# Side-chain edits in a minibinder designed against YbeY

The target is the endoribonuclease YbeY from Coriobacteriales. The binding site spans exposed strands, acidic loops and a helical patch bearing tryptophan and arginine. The structures and outcomes described here come from computation, not measurement, and real binding may differ.

Target sequence: MTVSVDIFCEDGVVAPLAQDEIENLALTVLQDRQVTRDCCISLSFVSDKSIAELNERWRMISAPTDVLSFEMEHPDDPDLLDNEHCELGDIVIAPAYVQAQAQTFGTSFNDEVRLMLVHGVLHLMGYDHMEEDEAHVMQGIEDRLLQQIPTDKTLTTVVLTRHREEGMEGSTHA

Starting design, a 63-residue minibinder with three helices: RSYKRRILKRLRRAGGNPELVVSAFLLLQRYIREVKDSDDEEEREEIRSLAEEVEEMFERISQ

A model of the two together, with the target as the first chain:
Amino acid sequence: MTVSVDIFCEDGVVAPLAQDEIENLALTVLQDRQVTRDCCISLSFVSDKSIAELNERWRMISAPTDVLSFEMEHPDDPDLLDNEHCELGDIVIAPAYVQAQAQTFGTSFNDEVRLMLVHGVLHLMGYDHMEEDEAHVMQGIEDRLLQQIPTDKTLTTVVLTRHREEGMEGSTHA
Amino acid sequence: RSYKRRILKRLRRAGGNPELVVSAFLLLQRYIREVKDSDDEEEREEIRSLAEEVEEMFERISQ
Repeated sequence: MTVSVDIFCEDGVVAPLAQDEIENLALTVLQDRQVTRDCCISLSFVSDKSIAELNERWRMISAPTDVLSFEMEHPDDPDLLDNEHCELGDIVIAPAYVQAQAQTFGTSFNDEVRLMLVHGVLHLMGYDHMEEDEAHVMQGIEDRLLQQIPTDKTLTTVVLTRHREEGMEGSTHA
Repeated sequence: RSYKRRILKRLRRAGGNPELVVSAFLLLQRYIREVKDSDDEEEREEIRSLAEEVEEMFERISQ
């Protein structure tokens, strides 16, 4: 199976990873989830302002975020013809927001983007983290997949921003 | 190129699903940018028609 990622960057926003690395990350996720159909993904790198506007309009949350995803098709949809590509949907990433998070927590910017891509592809496949048990399953898959891909920092002692925020979030629960 | 087909596919499947309308909207923004300096009148009319369809779906979601 193959995956193509159709990358778009807003004016003034630079894609943080090369096209082939992005496609290899998506391929790794889809192969781990045993997808055999050829797939395509629309990926947008946007400003903090643009992702905040999307987040507010469609999720009713008035804040920037690191990643949004919008599902379209699933590889097993019965309406897909045998030779038809699966259009998984859209992933939207705000690199400036991710960079600020990585600086705050001392993690690698590119590794945080790698996590966002793995996370986004899993969302397009229908994985969700709205419930605690689903979040644990999804995070377990993410952690295992991140061990399979080249990363800038060793993940044995340094957790990426999402895992670190969960620990801090637990301490701030009232 | 293939933007019209991809956008219409999302709009036809949308029903009440806001994610498909947002996906169509995102593709339309890419199409607009690709054609902004084009002299092709058919592409300009196509974008106008697609924008009207996206706007109608957007209004349904906003109810």

Initially, basic residues of binder helix 1 face target D6, E73 and E87. Helix 2 runs from target W58 and F70 across to F8, and helix 3 meets target R57 and W58.

## 1. K9E+R30Q

The K9E+R30Q mutant is predicted to bind less tightly than the starting design. In helix 1, E9 still touches target M72 but loses the lysine's salt bridges to E73 and E87. In helix 2, Q30 keeps contact with target F8 but gives up the arginine's bonds to D6, L43 and S44. Both edits remove positive charge near target acids, so either could be responsible.

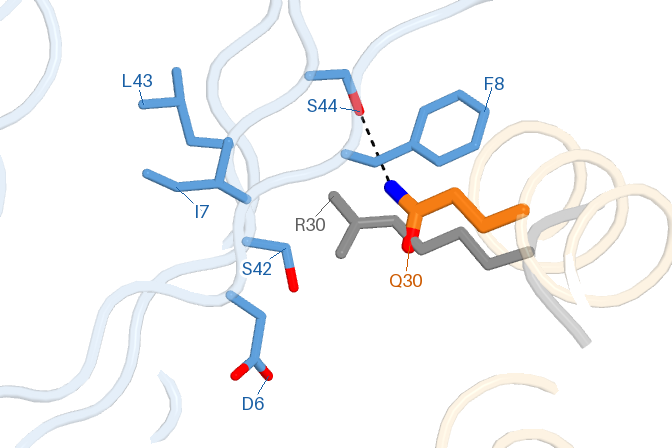
R30Q beside target D6, F8 and S42 to S44, with the old side chain gray, the new one orange and target residues blue. Throughout, dashed lines are the polar contacts of just the one model drawn; the text counts only contacts that most of the models share.

## 2. R13Y

R13Y, compared with the starting design, is predicted to preserve affinity. The tyrosine trades a salt bridge with target E73 for a hydrogen bond and also leans on M72. These gains may offset the lost charge, but the edit is not retained.

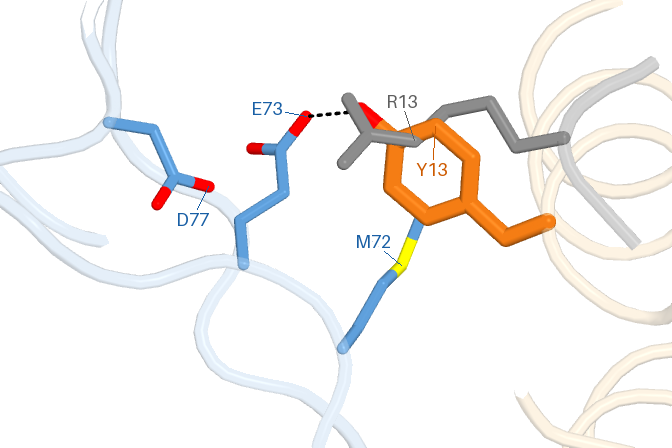
R13Y near target M72, E73 and D77.

## 3. R33H+D39G

Adding R33H+D39G is expected to make binding tighter, and this mutant becomes the best design so far. In helix 2, H33 stays against target F8 and replaces the salt bridge to D11 with a hydrogen bond. Binder loop position 39 has no lasting target contact before or after. A compact polar ring may suit this spot, or glycine may ease the loop's turn; the two effects are not separated.

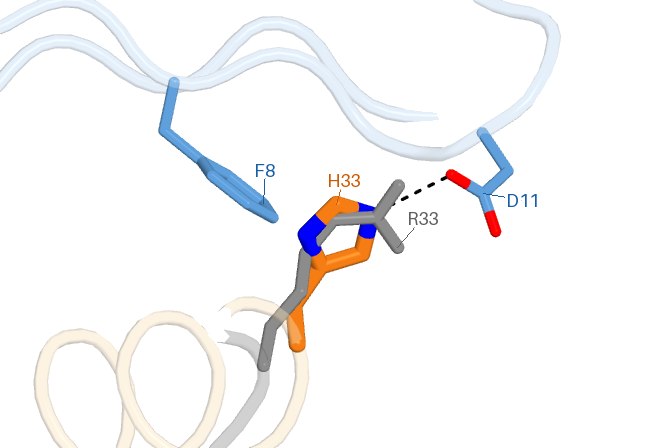
R33H with target F8 and D11.

## 4. E19V+V22Y

The E19V+V22Y mutant is expected to bind more weakly and is dropped. In helix 2, V19 touches target W58, F70 and E71 but loses the glutamate's hydrogen bond to the E71 backbone. Y22 still meets target W58 and F70 and now bonds to the R57 backbone. Binder F25 and L26 each lose a nonpolar contact, suggesting that the helix sits less snugly.

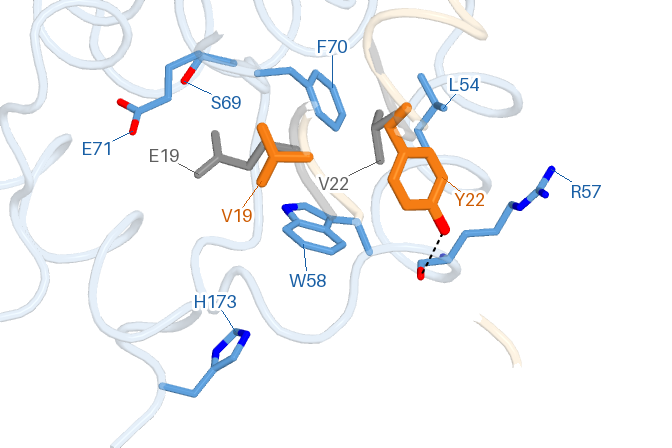
E19V+V22Y among target L54, R57, W58, F70 and E71.

## 5. V22W

Taken alone, V22W is modelled to bind less tightly than the best design so far. The tryptophan extends the valine's contacts with target W58 and F70 to L54 and R57, while binder E55 loses its salt bridge to R57. The large ring probably crowds this patch despite touching more of it.

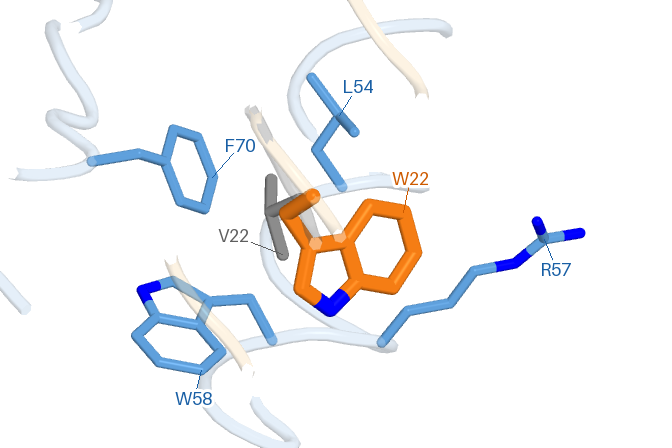
V22W with target L54, R57, W58 and F70.

## 6. R13H+E55Y

R13H+E55Y is predicted to reduce affinity relative to the best design so far. Binder H13 touches target M72 but no longer reaches E73. In helix 3, Y55 forfeits the salt bridge to target R57 and finds no stable partner. New polar contacts elsewhere apparently do not make up for these losses.

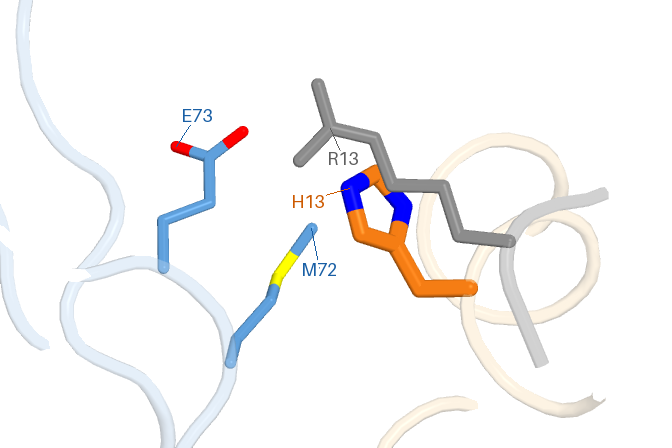
R13H beside target M72 and E73.

## 7. R10D+R30V

Adding R10D+R30V is expected to make binding much weaker, and the mutant cannot be placed reliably on the target. Binder R10 had rested on target M72 and paired with E87, which aspartate would be expected to repel. The valine side chain cannot reproduce the bonds from binder R30 to target D6, L43 and S44.

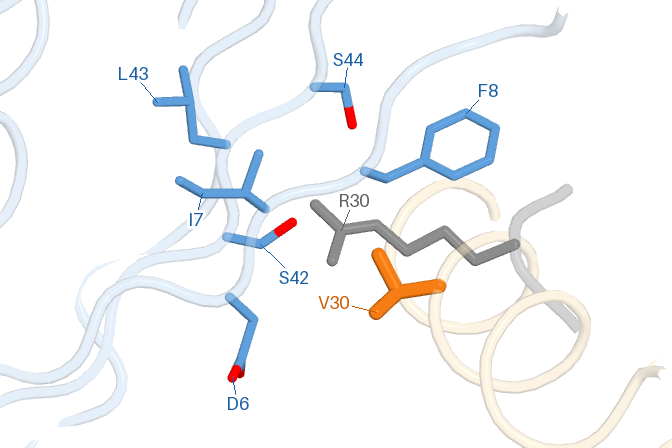
R30V with target D6, F8 and S42 to S44.

## 8. H33W+F58M

The H33W+F58M mutant is set aside, with weaker binding predicted. Binder W33 touches target F8 and D11 but lacks the histidine's hydrogen bond. In helix 3, M58 meets target R57 as the phenylalanine did, yet binder E55 loses its salt bridge to that arginine. Either lost polar contact could contribute.

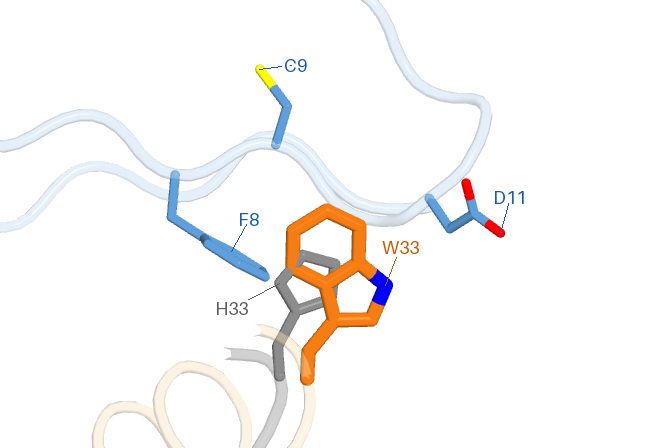
H33W near target F8, C9 and D11.

## 9. V22A

On its own, V22A is predicted to bind more tightly than the best design so far, and it is carried forward. Alanine keeps the contacts with target W58 and F70. Around it, binder E19 gains a salt bridge to target R59, binder V21 reaches W58 and binder F25 reaches R57. The smaller side chain probably lets helix 2 settle closer.

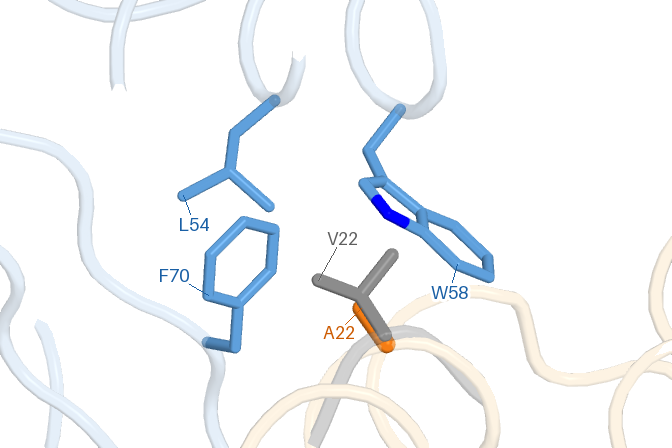
V22A facing target L54, W58 and F70.

## 10. R1K+F58Y

R1K+F58Y, compared with the best design so far, is predicted to leave affinity about the same and is not kept. At the binder's N-terminus, K1 loses the arginine's salt bridge to target D6, apparently at little cost. Binder Y58 lies against target R57 and W58, just as the phenylalanine does.

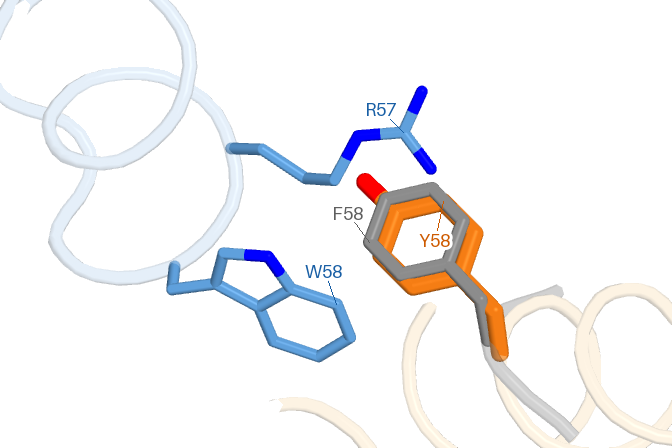
F58Y with target R57 and W58.

## 11. A22M+E55W

Adding A22M+E55W is expected to weaken binding greatly. Binder M22 spreads onto target L54 and R57, while the contacts from binder E19 to target R59 and from binder V21 to W58 disappear. Binder W55 touches target R57 but cannot form the glutamate's salt bridge. Renewed crowding and the lost charge pair are both plausible causes.

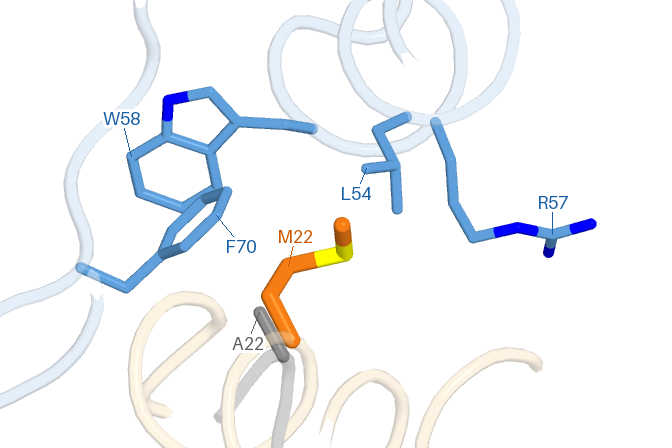
A22M among target L54, R57, W58 and F70.

## 12. F58Y

The F58Y mutant shows no predicted gain or loss, so phenylalanine stays. Either ring at this binder position rests against target R57 and W58. The added hydroxyl seems to be tolerated without finding a partner.

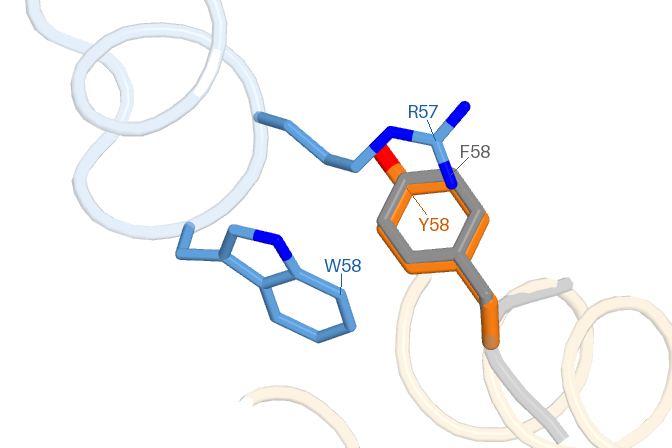
F58Y beside target R57 and W58.

## 13. R10Q+F25L

The R10Q+F25L mutant is computed to bind far less tightly than the best design so far, and its position on the target is uncertain. Glutamine removes the charge that paired binder R10 with target E87. Leucine replaces a helix 2 ring that covered target L54, R57 and W58. Without a dependable structure, the loss cannot be traced to particular contacts.

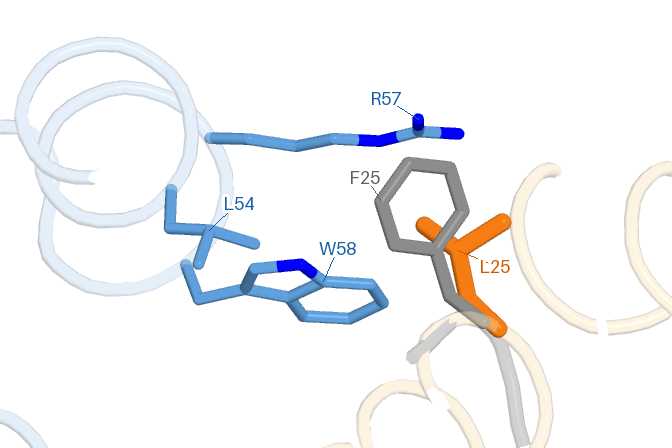
F25L with target L54, R57 and W58.

## 14. R30Q

R30Q, compared with the best design so far, is predicted to reduce affinity. Glutamine keeps the contact with target F8 and the hydrogen bond to S44, but loses the D6 salt bridge and the bonds to the D6 and L43 backbones. This isolated edit suggests that the strands favor arginine's reach, charge and multiple hydrogen-bond donors.

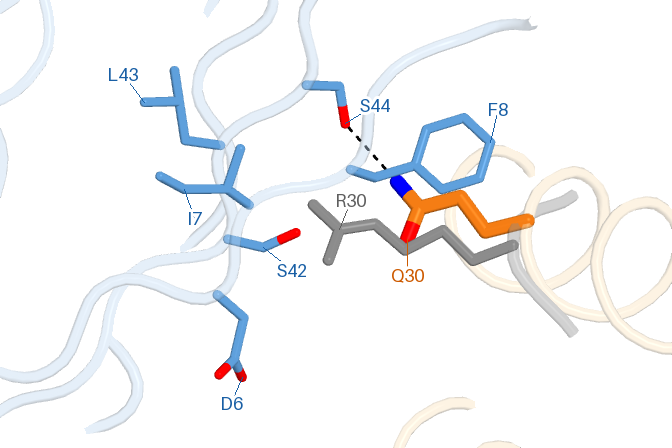
R30Q against target D6, F8 and S42 to S44.

## 15. R10M+H33F

Adding R10M+H33F is expected to make binding far weaker. Binder M10 keeps contact with target M72 but loses the E87 salt bridge, and binder F33 stays on target F8 without bonding to D11. Binder R6 also releases target D6 and S42, which suggests a wider shift of helix 1.

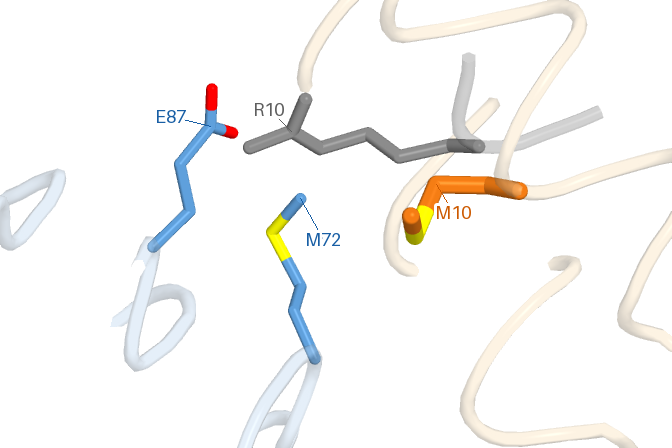
R10M with target M72 and E87.

## 16. R10L+F58L

The R10L+F58L mutant is dropped, with a large predicted loss of affinity. Binder L10 touches target M72 but cannot pair with E87, and binder L58 keeps target W58 while losing R57. Binder R6 again releases target D6 and S42. This recurrence points toward position 10, although the second edit may contribute.

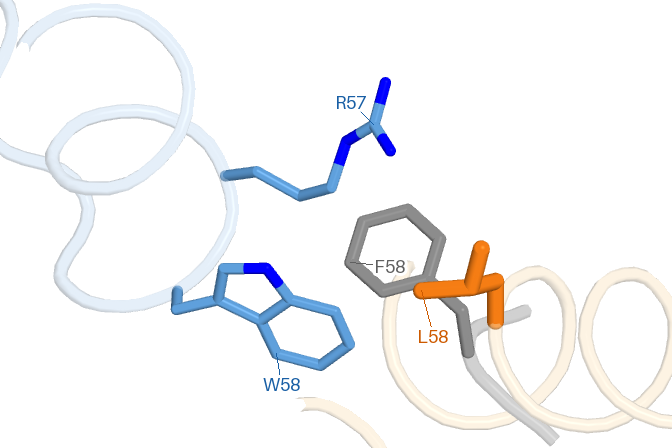
F58L near target R57 and W58.

## 17. F25Q+I32T

The F25Q+I32T mutant is modelled to bind more tightly than the best design so far, which it replaces. Binder Q25 gives up target L54, stays against R57 and W58, and adds a hydrogen bond to R57. An amide may suit this partly polar patch better than a phenyl ring. Position 32, also in helix 2, has no persistent target contact with either residue, but an indirect contribution remains possible.

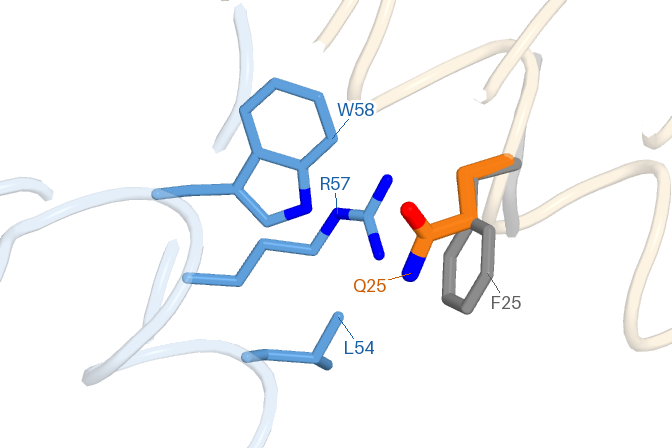
F25Q beside target L54, R57 and W58.

## 18. E19I+F58E

E19I+F58E is predicted to reduce affinity sharply relative to the best design so far. Binder I19 keeps contact with target F70 but loses the R59 salt bridge and the bond to the E71 backbone. Binder E58 forms a salt bridge with target R57, while binder Q25 loses its hold on R57 and W58. The new acid may be competing with Q25 for the arginine.

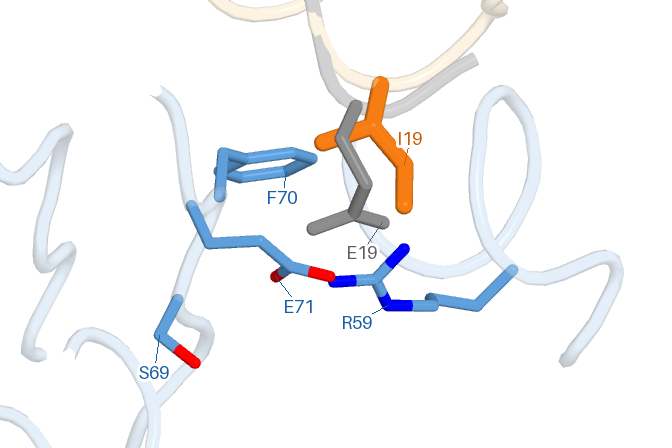
E19I near target R59, F70 and E71.

## 19. P18W+H33Y

Adding P18W+H33Y is expected to make binding weaker. At the start of helix 2, W18 extends the proline's contact with target W58 to R59 and F70, but binder E19 loses its R59 salt bridge and sits near the like-charged target E71. Binder Y33 touches target F8 and E10 without bonding to D11. Both rings appear to add surface contact at the expense of polar pairing.

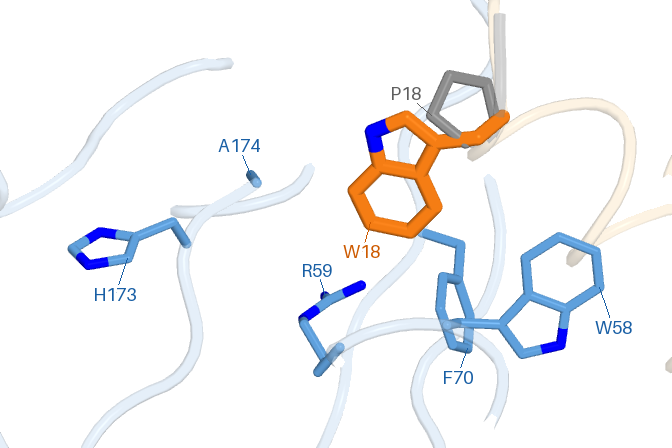
P18W with target W58, R59 and F70.

## What the predictions favor

The best design overall is mutant 17, which carries V22A+F25Q+I32T+R33H+D39G. It is predicted to bind much more tightly than the starting design, and its interface is modelled with confidence.

Final sequence: RSYKRRILKRLRRAGGNPELVASAQLLLQRYTHEVKDSGDEEEREEIRSLAEEVEEMFERISQ

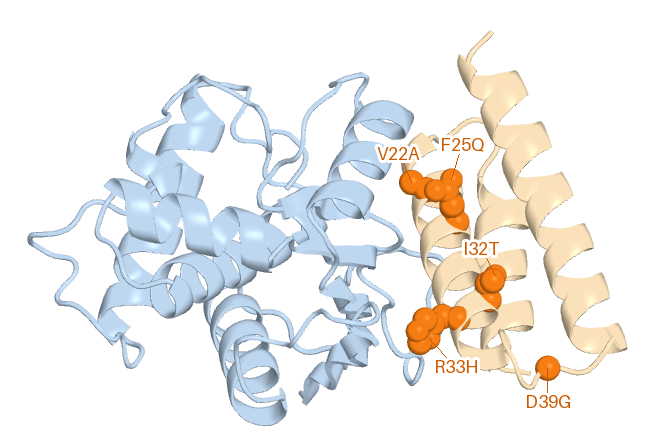
The final complex, with the target pale blue, the binder pale orange and side chains that differ from the start as orange spheres.

Against the target's acidic residues, the predictions favor a basic helix 1, with binder R6, K9, R10 and R13 pairing with target D6, E73 and E87. Every mutant lacking R10 has a large predicted loss, although each carries a second edit. Binder position 13 also accepts a hydrogen-bonding tyrosine. On the target strands, arginine is favored at binder position 30. Histidine at 33 keeps a bond to target D11 that the larger aromatic residues lose, though its benefit is never isolated.

Around target W58 and F70, the predictions favor a small side chain, alanine, at binder position 22, with L26 supplying nonpolar contact nearby. Phenylalanine or tyrosine suits binder position 58. With less certainty, because these positions change only in paired edits, they favor glutamine at 25 and glutamates at 19 and 55 to engage target R57 and R59. The changes to avoid are added bulk at binder position 22, loss of arginine at 10 or 30, and larger nonpolar side chains that displace salt bridges or hydrogen bonds.